Designing a nanobody against ribosomal protein L22

The surface this nanobody covers is a mostly helical face of 50S ribosomal protein L22 from Candidatus Berkelbacteria, where aromatic and aliphatic side chains lie among charged ones. All structures and effects on binding described here are computed by a model, not measured.

The target sequence, possibly one domain of the protein: MKTINITKRYAKIAPRKIRIVGYEIKYLTIEKAQRKLFLIKKYGARILEKMLSNGINILNEKNLEKNDFVISAIRADQGPALKRHIPRSRGRTSPLKKFQSHITIELSKK

The starting nanobody: QVQLAESGGGLVQAGGSLRLSCAASGRTISGFILGWFRQAPGKERDFVAGILPSGRDKYYADSVKGRFTITRDNYKNTLYLQMDSLKPEDTAVYYCKGSLLIPRRERVLDVWGQGTLVTVSS

The predicted pose of the binder on its target:
């Protein structure tokens, strides 16, 4: 059984937002997932599509046929939060946390 | 800020060929995921073909695989669909779509063209 992992660390998106999109493409072939991600109007869909494109490049480098693989898992783990301040009133700022994700796409041979 | 305009549609006999163009203005298509969709009368809009920013990774609906070829020319700011071996069931309004990731704004820029009619007579 051959498994290929694609990882993106420090993605600027909350894990829940990736997981919602990930559920839509789990167990699909790469081509079906690309079609579906293109239609999904969510930021997470574009991140996952770029990660899948990287995965296709890895398969090609290993002389593996992309049509032999399915998406067996998508994991999104919470990374460090980015702490920021946004302007509110004259001379003041408010704290803001921006969550990050470590995302893994697992491709497994059918 | 980006507009897409399709051209090249028309009437063609079954077995014939047509080439659709989708010209972009206002912004370069470099970095965009691009694709073609079609909508037959009384049906939902269906995926036809997609192409990634490099132009090397392409994907097609099963119904058009082997007959249609998607390409892009970033210098001419234009997306193409070469349609060969056309069948009456290919009759539809064809739309181009572009999608760009804007990480700084955490947004996706999606844009659709207005469509071009392709009619394939038997």
């Amino acid at each position: 059984m051959k498994t290929i992992n694609i990882t993106k660390r420090y993605a600027k998106i909350a894990p829940r937002k990736i997981r919602i999109v990930g559920y839509e493409i789990k167990y699909l072939t790469i081509e079906k997932a690309q079609r579906k991600l293109f239609l999904i109007k969510k930021y997470g869909a574009r991140i996952l599509e770029k990660m899948l494109s990287n995965g296709i490049n890895i398969l090609n480098e290993k002389n593996l046929e992309k049509n032999d693989f399915v998406i067996s898992a998508i994991r999104a783990d919470q990374g460090p939060a980015l702490k920021r301040h946004i302007p509110r009133s004259r001379g003041r700022t408010s704290p803001l946390k921006k969550f990050q994700s470590h995302i893994t796409i697992e491709l497994s041979k059918k | 800020q980006v507009q897409l305009a399709e051209s090249g549609g028309g009437l063609v006999q079954a077995g014939g060929s047509l080439r659709l163009s989708c010209a972009a203005s206002g912004r370069t298509i470099s970095g965009f995921i691009l694709g073609w969709f079609r909508q037959a009368p009384g049906k939902e809009r269906d995926f036809v073909a997609g192409i990634l920013p490099s132009g090397r990774d392409k994907y097609y609906a099963d119904s058009v695989k082997g007959r249609f070829t998607i390409t892009r020319d970033n210098y001419k700011n234009t997306l193409y669909l070469q349609m060969d071996s056309l069948k009456p069931e290919d009759t539809a309004v064809y739309y181009c779509k572009g999608s760009l990731l804007i990480p700084r704004r955490e947004r996706v820029l999606d844009v659709w063209g207005q469509g071009t009619l392709v009619t394939v007579s038997s």

Residues are numbered sequentially along each chain, with no antibody numbering scheme. Each variant is made from the template, the best design so far, and compared with it. Every swap is in the binder.

What does L101→M do in CDR3? The modelled interface improves, and this variant becomes the template. Leucine rests against the target's Y43 and R46, and methionine keeps both while reaching K50. Its longer, flexible chain probably fits better along their nonpolar parts. Nearby, the binder's D110 gains a salt bridge with the target's R46.

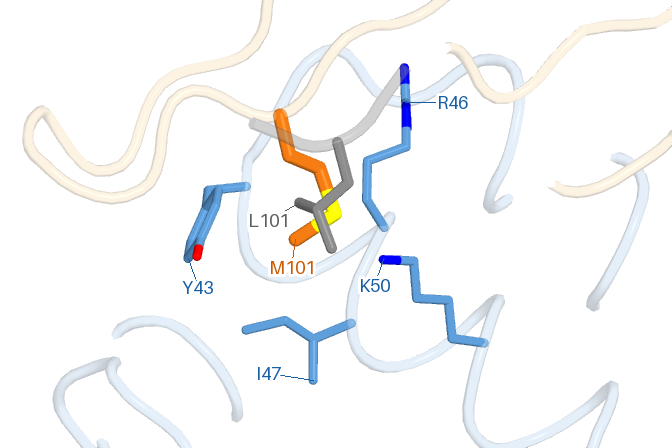
L101→M beside the target's Y43, R46, I47 and K50, with the old side chain gray, the new one orange and target residues blue. The close-ups each come from a single predicted structure, whose polar contacts are dashed; the discussion ignores those that don't recur across predictions.

How does G35→I fare in CDR1? The modelled interface deteriorates sharply, so the glycine stays. It only grazes the target's F38, and with isoleucine the model cannot place the binder reliably. There may be no room for a branched side chain so close to that ring.

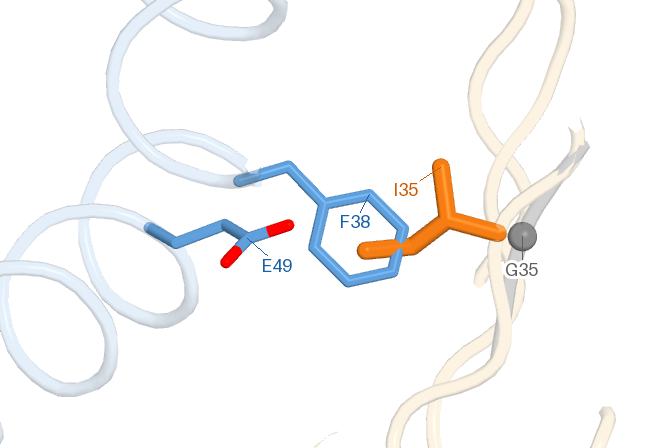
G35→I near the target's F38 and E49, with the variant laid onto the template's pose.

What about S99→Y in CDR3? Here the modelled interface deteriorates badly, and the swap is dropped. Serine lies against the target's R46 and hydrogen-bonds to it, whereas the tyrosine variant has no dependable pose. Tyrosine also has a hydroxyl, but its ring probably carries that group too far out and crowds the site.

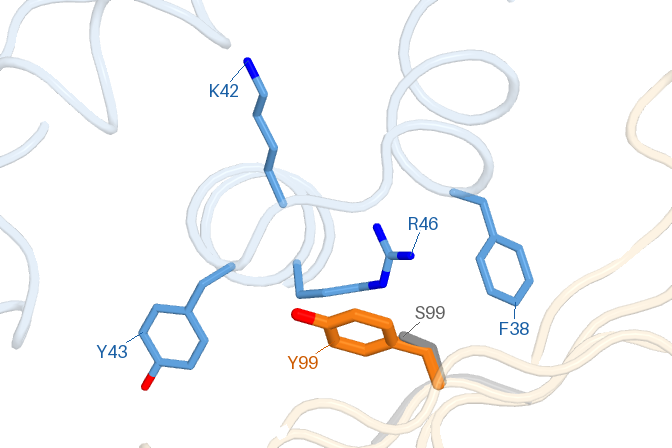
S99→Y near the target's F38, K42, Y43 and R46, with the variant laid onto the template's pose.

What follows from K97→F, at the base of CDR3? A large deterioration of the modelled interface leaves the template as it was. Lysine sits near the like charge of the target's R46, but it also lies against the target's F38 and hydrogen-bonds to that residue's backbone. Phenylalanine's side chain cannot donate such a bond, which may be why the binding pose becomes uncertain.

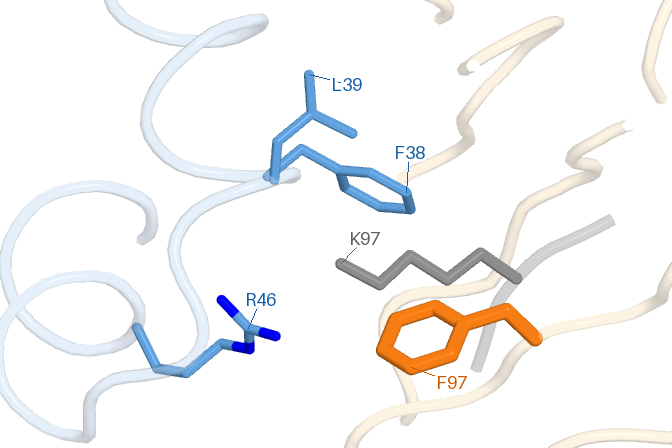
K97→F with the target's F38, L39 and R46.

Does R107→W make a difference in CDR3? The modelled interface is essentially unchanged, and the swap is not kept. Arginine and tryptophan both just brush the target's Y43, so the large ring finds no new partner.

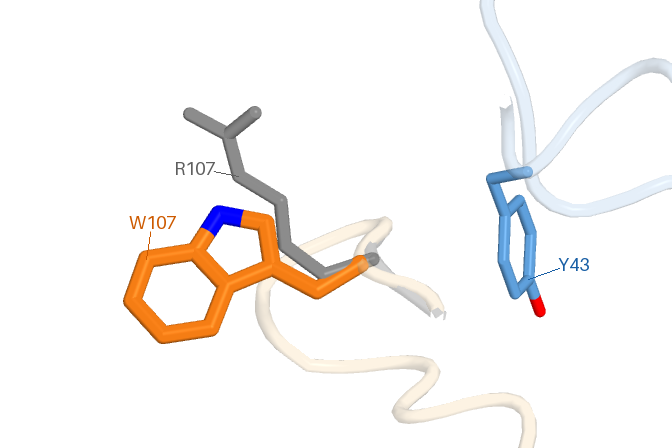
R107→W beside the target's Y43.

How does the binder take K97→G? The modelled interface deteriorates severely, again without a trustworthy pose, and lysine is retained. Glycine gives up both the contact with the target's F38 and the bond to its backbone. Since a ring and a bare backbone both fare poorly, lysine's reach and polar tip seem to outweigh any repulsion from the target's R46.

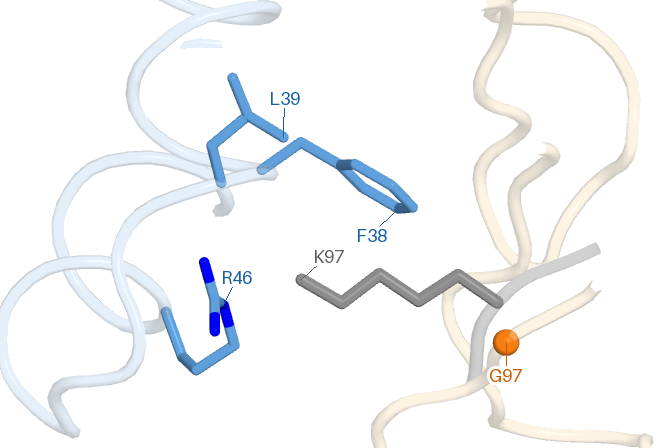
K97→G with the target's F38, L39 and R46.

What comes of R107→S? This swap improves the modelled interface and joins the template. Serine touches the target's Y43 as lightly as arginine does, so the contacts do not explain the gain. Removing the charge is unlikely to be the whole reason, because tryptophan does that too. A small side chain may simply suit the loop.

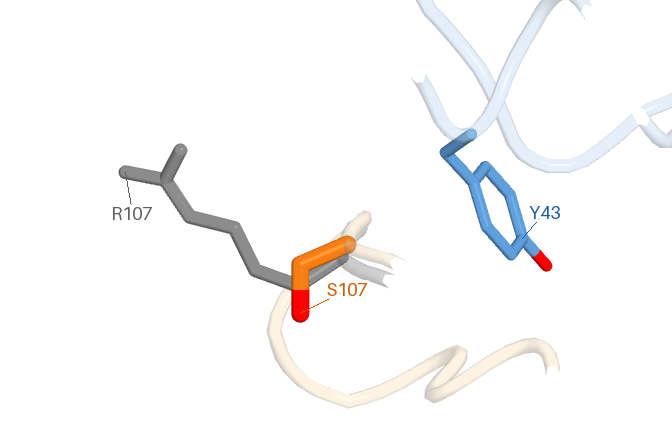
R107→S beside the target's Y43.

What happens with Y59→F in CDR2? The modelled interface improves, and the swap is carried forward. Tyrosine contacts the target's Q34 and E49, hydrogen-bonding to the latter. Without the hydroxyl, the pose shifts and the ring settles among the target's E31, Q34, R35 and F38. The binder's D57 also gains a hydrogen bond to the target's Q34 and a salt bridge with its K66. The broader packing and these new links apparently repay the lost bond.

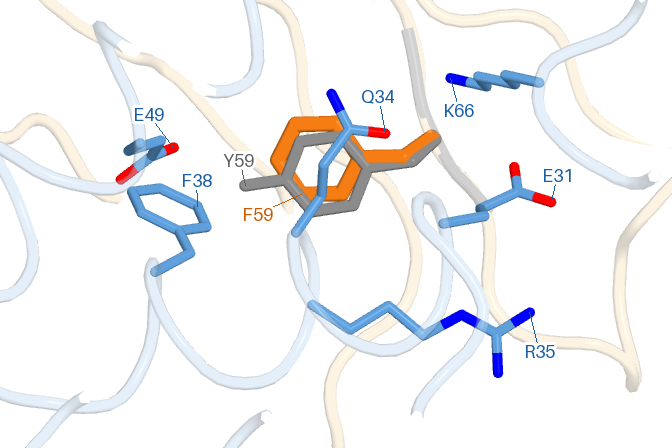
Y59→F among the target's E31, Q34, R35, F38, E49 and K66, with the old binder laid onto the new pose.

What is the effect of E106→A in CDR3? The modelled interface holds about steady, so the template keeps its glutamate. Both side chains lie against the target's Y43, which suggests that the acidic group adds little here.

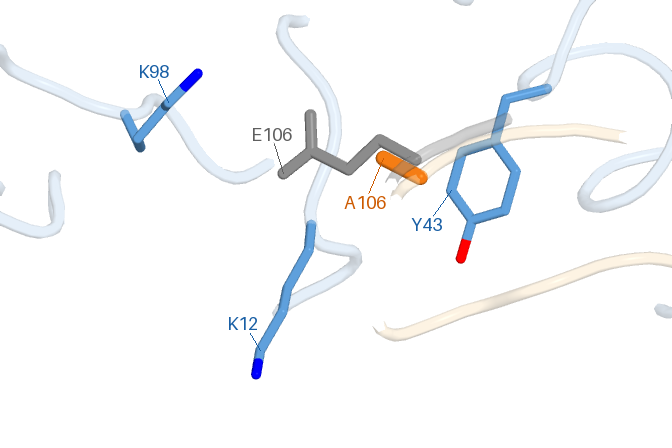
E106→A with the target's K12, Y43 and K98.

Where does I33→N in CDR1 lead? The modelled interface deteriorates, and isoleucine remains. It nestles against the target's F38 and E49, while asparagine keeps the F38 contact and hydrogen-bonds to E49. Elsewhere, the binder's D57 trades its links to the target's Q34 and K66 for a hydrogen bond to S53. A polar group seems a poor exchange for nonpolar bulk beside the aromatic ring.

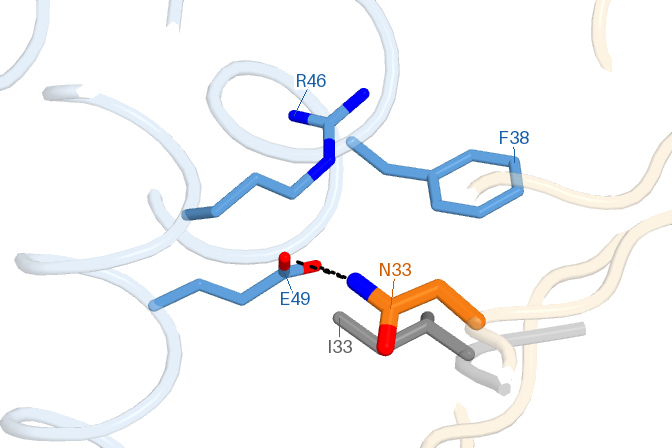
I33→N with the target's F38, R46 and E49.

How does D57→S play out in CDR2? It makes the modelled interface deteriorate and is set aside. Aspartate bonds to the target's Q34 and pairs with its K66, but the uncharged serine only skims Q34, S53 and I56. The binder's K58 and Y60 also lose backbone hydrogen bonds to the target's K66 and E31, respectively. The aspartate probably holds this whole edge in place.

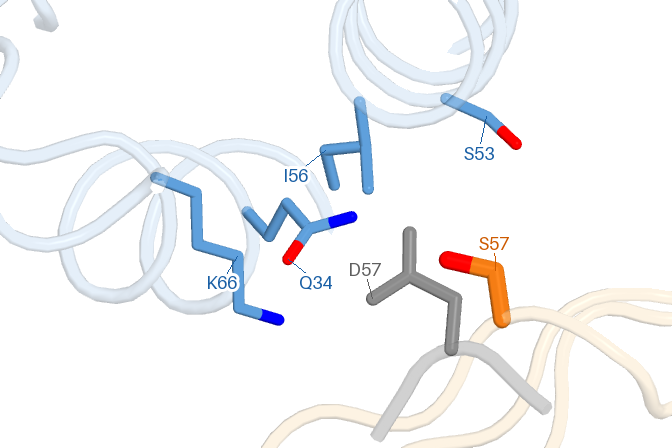
D57→S with the target's Q34, S53, I56 and K66.

What do L52→Q in CDR2 and P103→I in CDR3 do together? With both, the modelled interface improves, and the pair enters the template. Leucine lies against the target's E49 and S53, whereas glutamine makes only glancing contact with these and Q34. At position 103, proline and isoleucine each graze the target's Y43. The contacts offer no clear explanation, and neither swap can be credited alone.

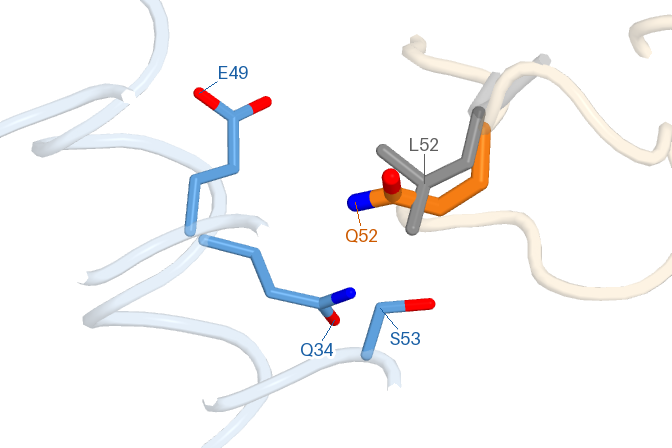
L52→Q with the target's Q34, E49 and S53.

And D57→Y combined with F59→S? The modelled interface deteriorates steeply, and neither swap is kept. Tyrosine meets the target's N57 but gives up aspartate's contacts with Q34, I56 and K66. Serine loses the ring's packing against the target's E31, R35 and F38, and scarcely reaches Q34. The backbone bonds of the binder's K58 and Y60 go too. Both losses plausibly matter, though their shares cannot be separated.

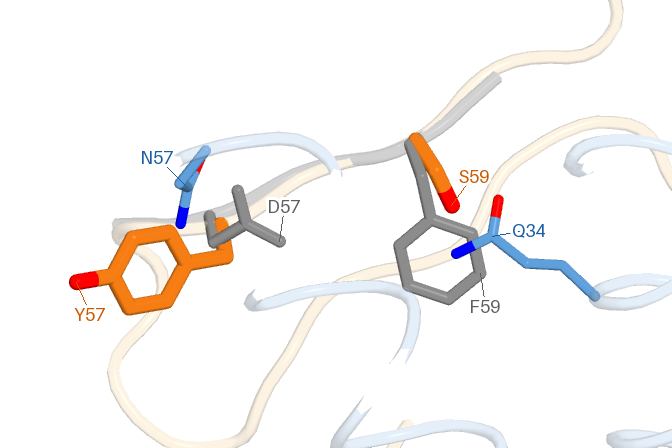
F59→S and D57→Y with the target's Q34 and N57, the old binder laid onto the new pose.

What does S107→H bring? The modelled interface deteriorates, so serine stays. Histidine makes the same faint contact with the target's Y43, leaving the result unexplained by contacts. It does fit a preference for small size, since arginine and tryptophan also trail serine.

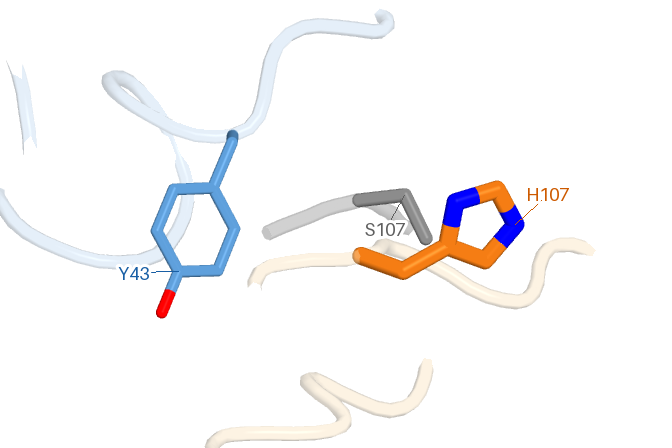
S107→H beside the target's Y43.

How does I33→R turn out? The modelled interface deteriorates greatly, and the template stands. Arginine forms a salt bridge with the target's E49, but it abandons isoleucine's contact with F38 and presses against the positively charged R46. As with asparagine, a polar link to E49 does not appear to replace a nonpolar side chain.

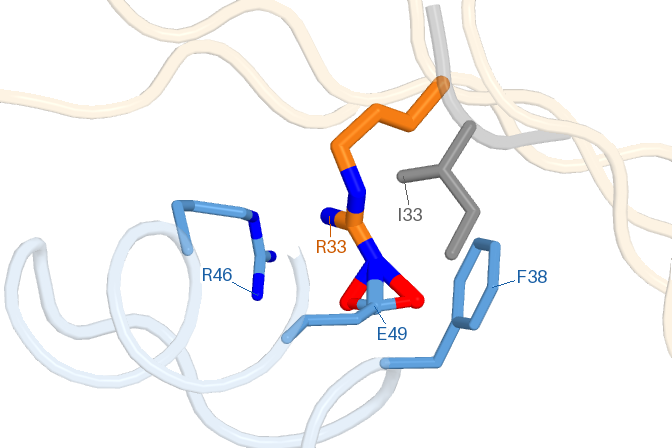
I33→R with the target's F38, R46 and E49.

What results from L34→R in CDR1? A major deterioration of the modelled interface rules the swap out. Leucine hardly meets the target's F38. Arginine lies against it and pairs with the target's E49, but also approaches the like charge of R46, while the binder's I33 loses its contacts with F38 and E49. This position usually points into a nanobody's core, so a charge here may also distort the loop.

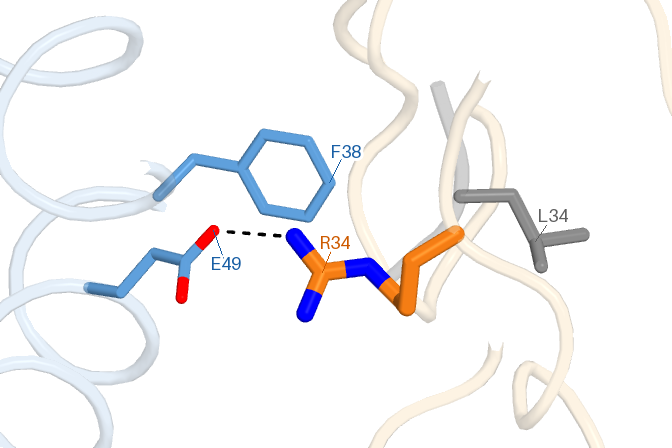
L34→R with the target's F38 and E49.

The best design overall carries L52→Q, Y59→F, L101→M, P103→I and R107→S. Its modelled interface is greatly improved over the start, and its pose is predicted with confidence.

The final sequence: QVQLAESGGGLVQAGGSLRLSCAASGRTISGFILGWFRQAPGKERDFVAGIQPSGRDKFYADSVKGRFTITRDNYKNTLYLQMDSLKPEDTAVYYCKGSLMIIRRESVLDVWGQGTLVTVSS

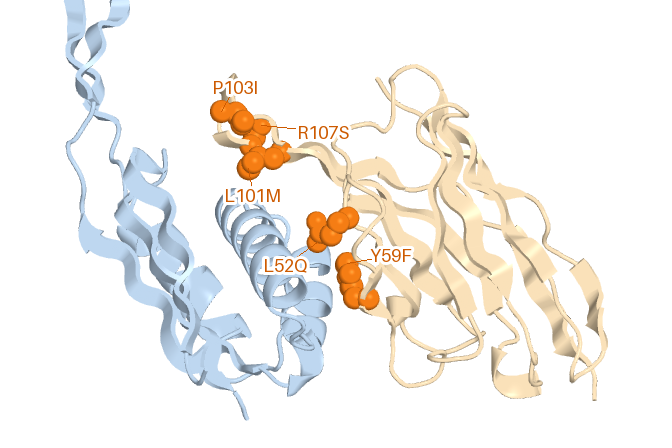
The whole final complex, with the target pale blue, the binder pale orange and the side chains that differ from the start as orange spheres.

What does this target want from a binder? The predictions favor close packing around the target's F38, supplied by the binder's I33, F37, F47 and F59, although F37 and F47 are never varied. They favor lysine at binder position 97 to bond to the backbone of F38, and a small serine at 99 to bond to the target's R46, which also pairs with the binder's D110. Methionine at 101 suits the target's Y43, R46 and I47, while aspartate at 57 secures the edge at its Q34 and K66. Serine does best among the residues tried at 107, and the charge at 106 appears dispensable.

The predictions argue against bulk at binder positions 35 and 99, against removing K97 or D57, and against a polar residue at 33 or arginine at 34. Above all, a new bond to the target's E49 is not expected to pay when it disturbs the packing around F38 or brings a positive charge up to R46.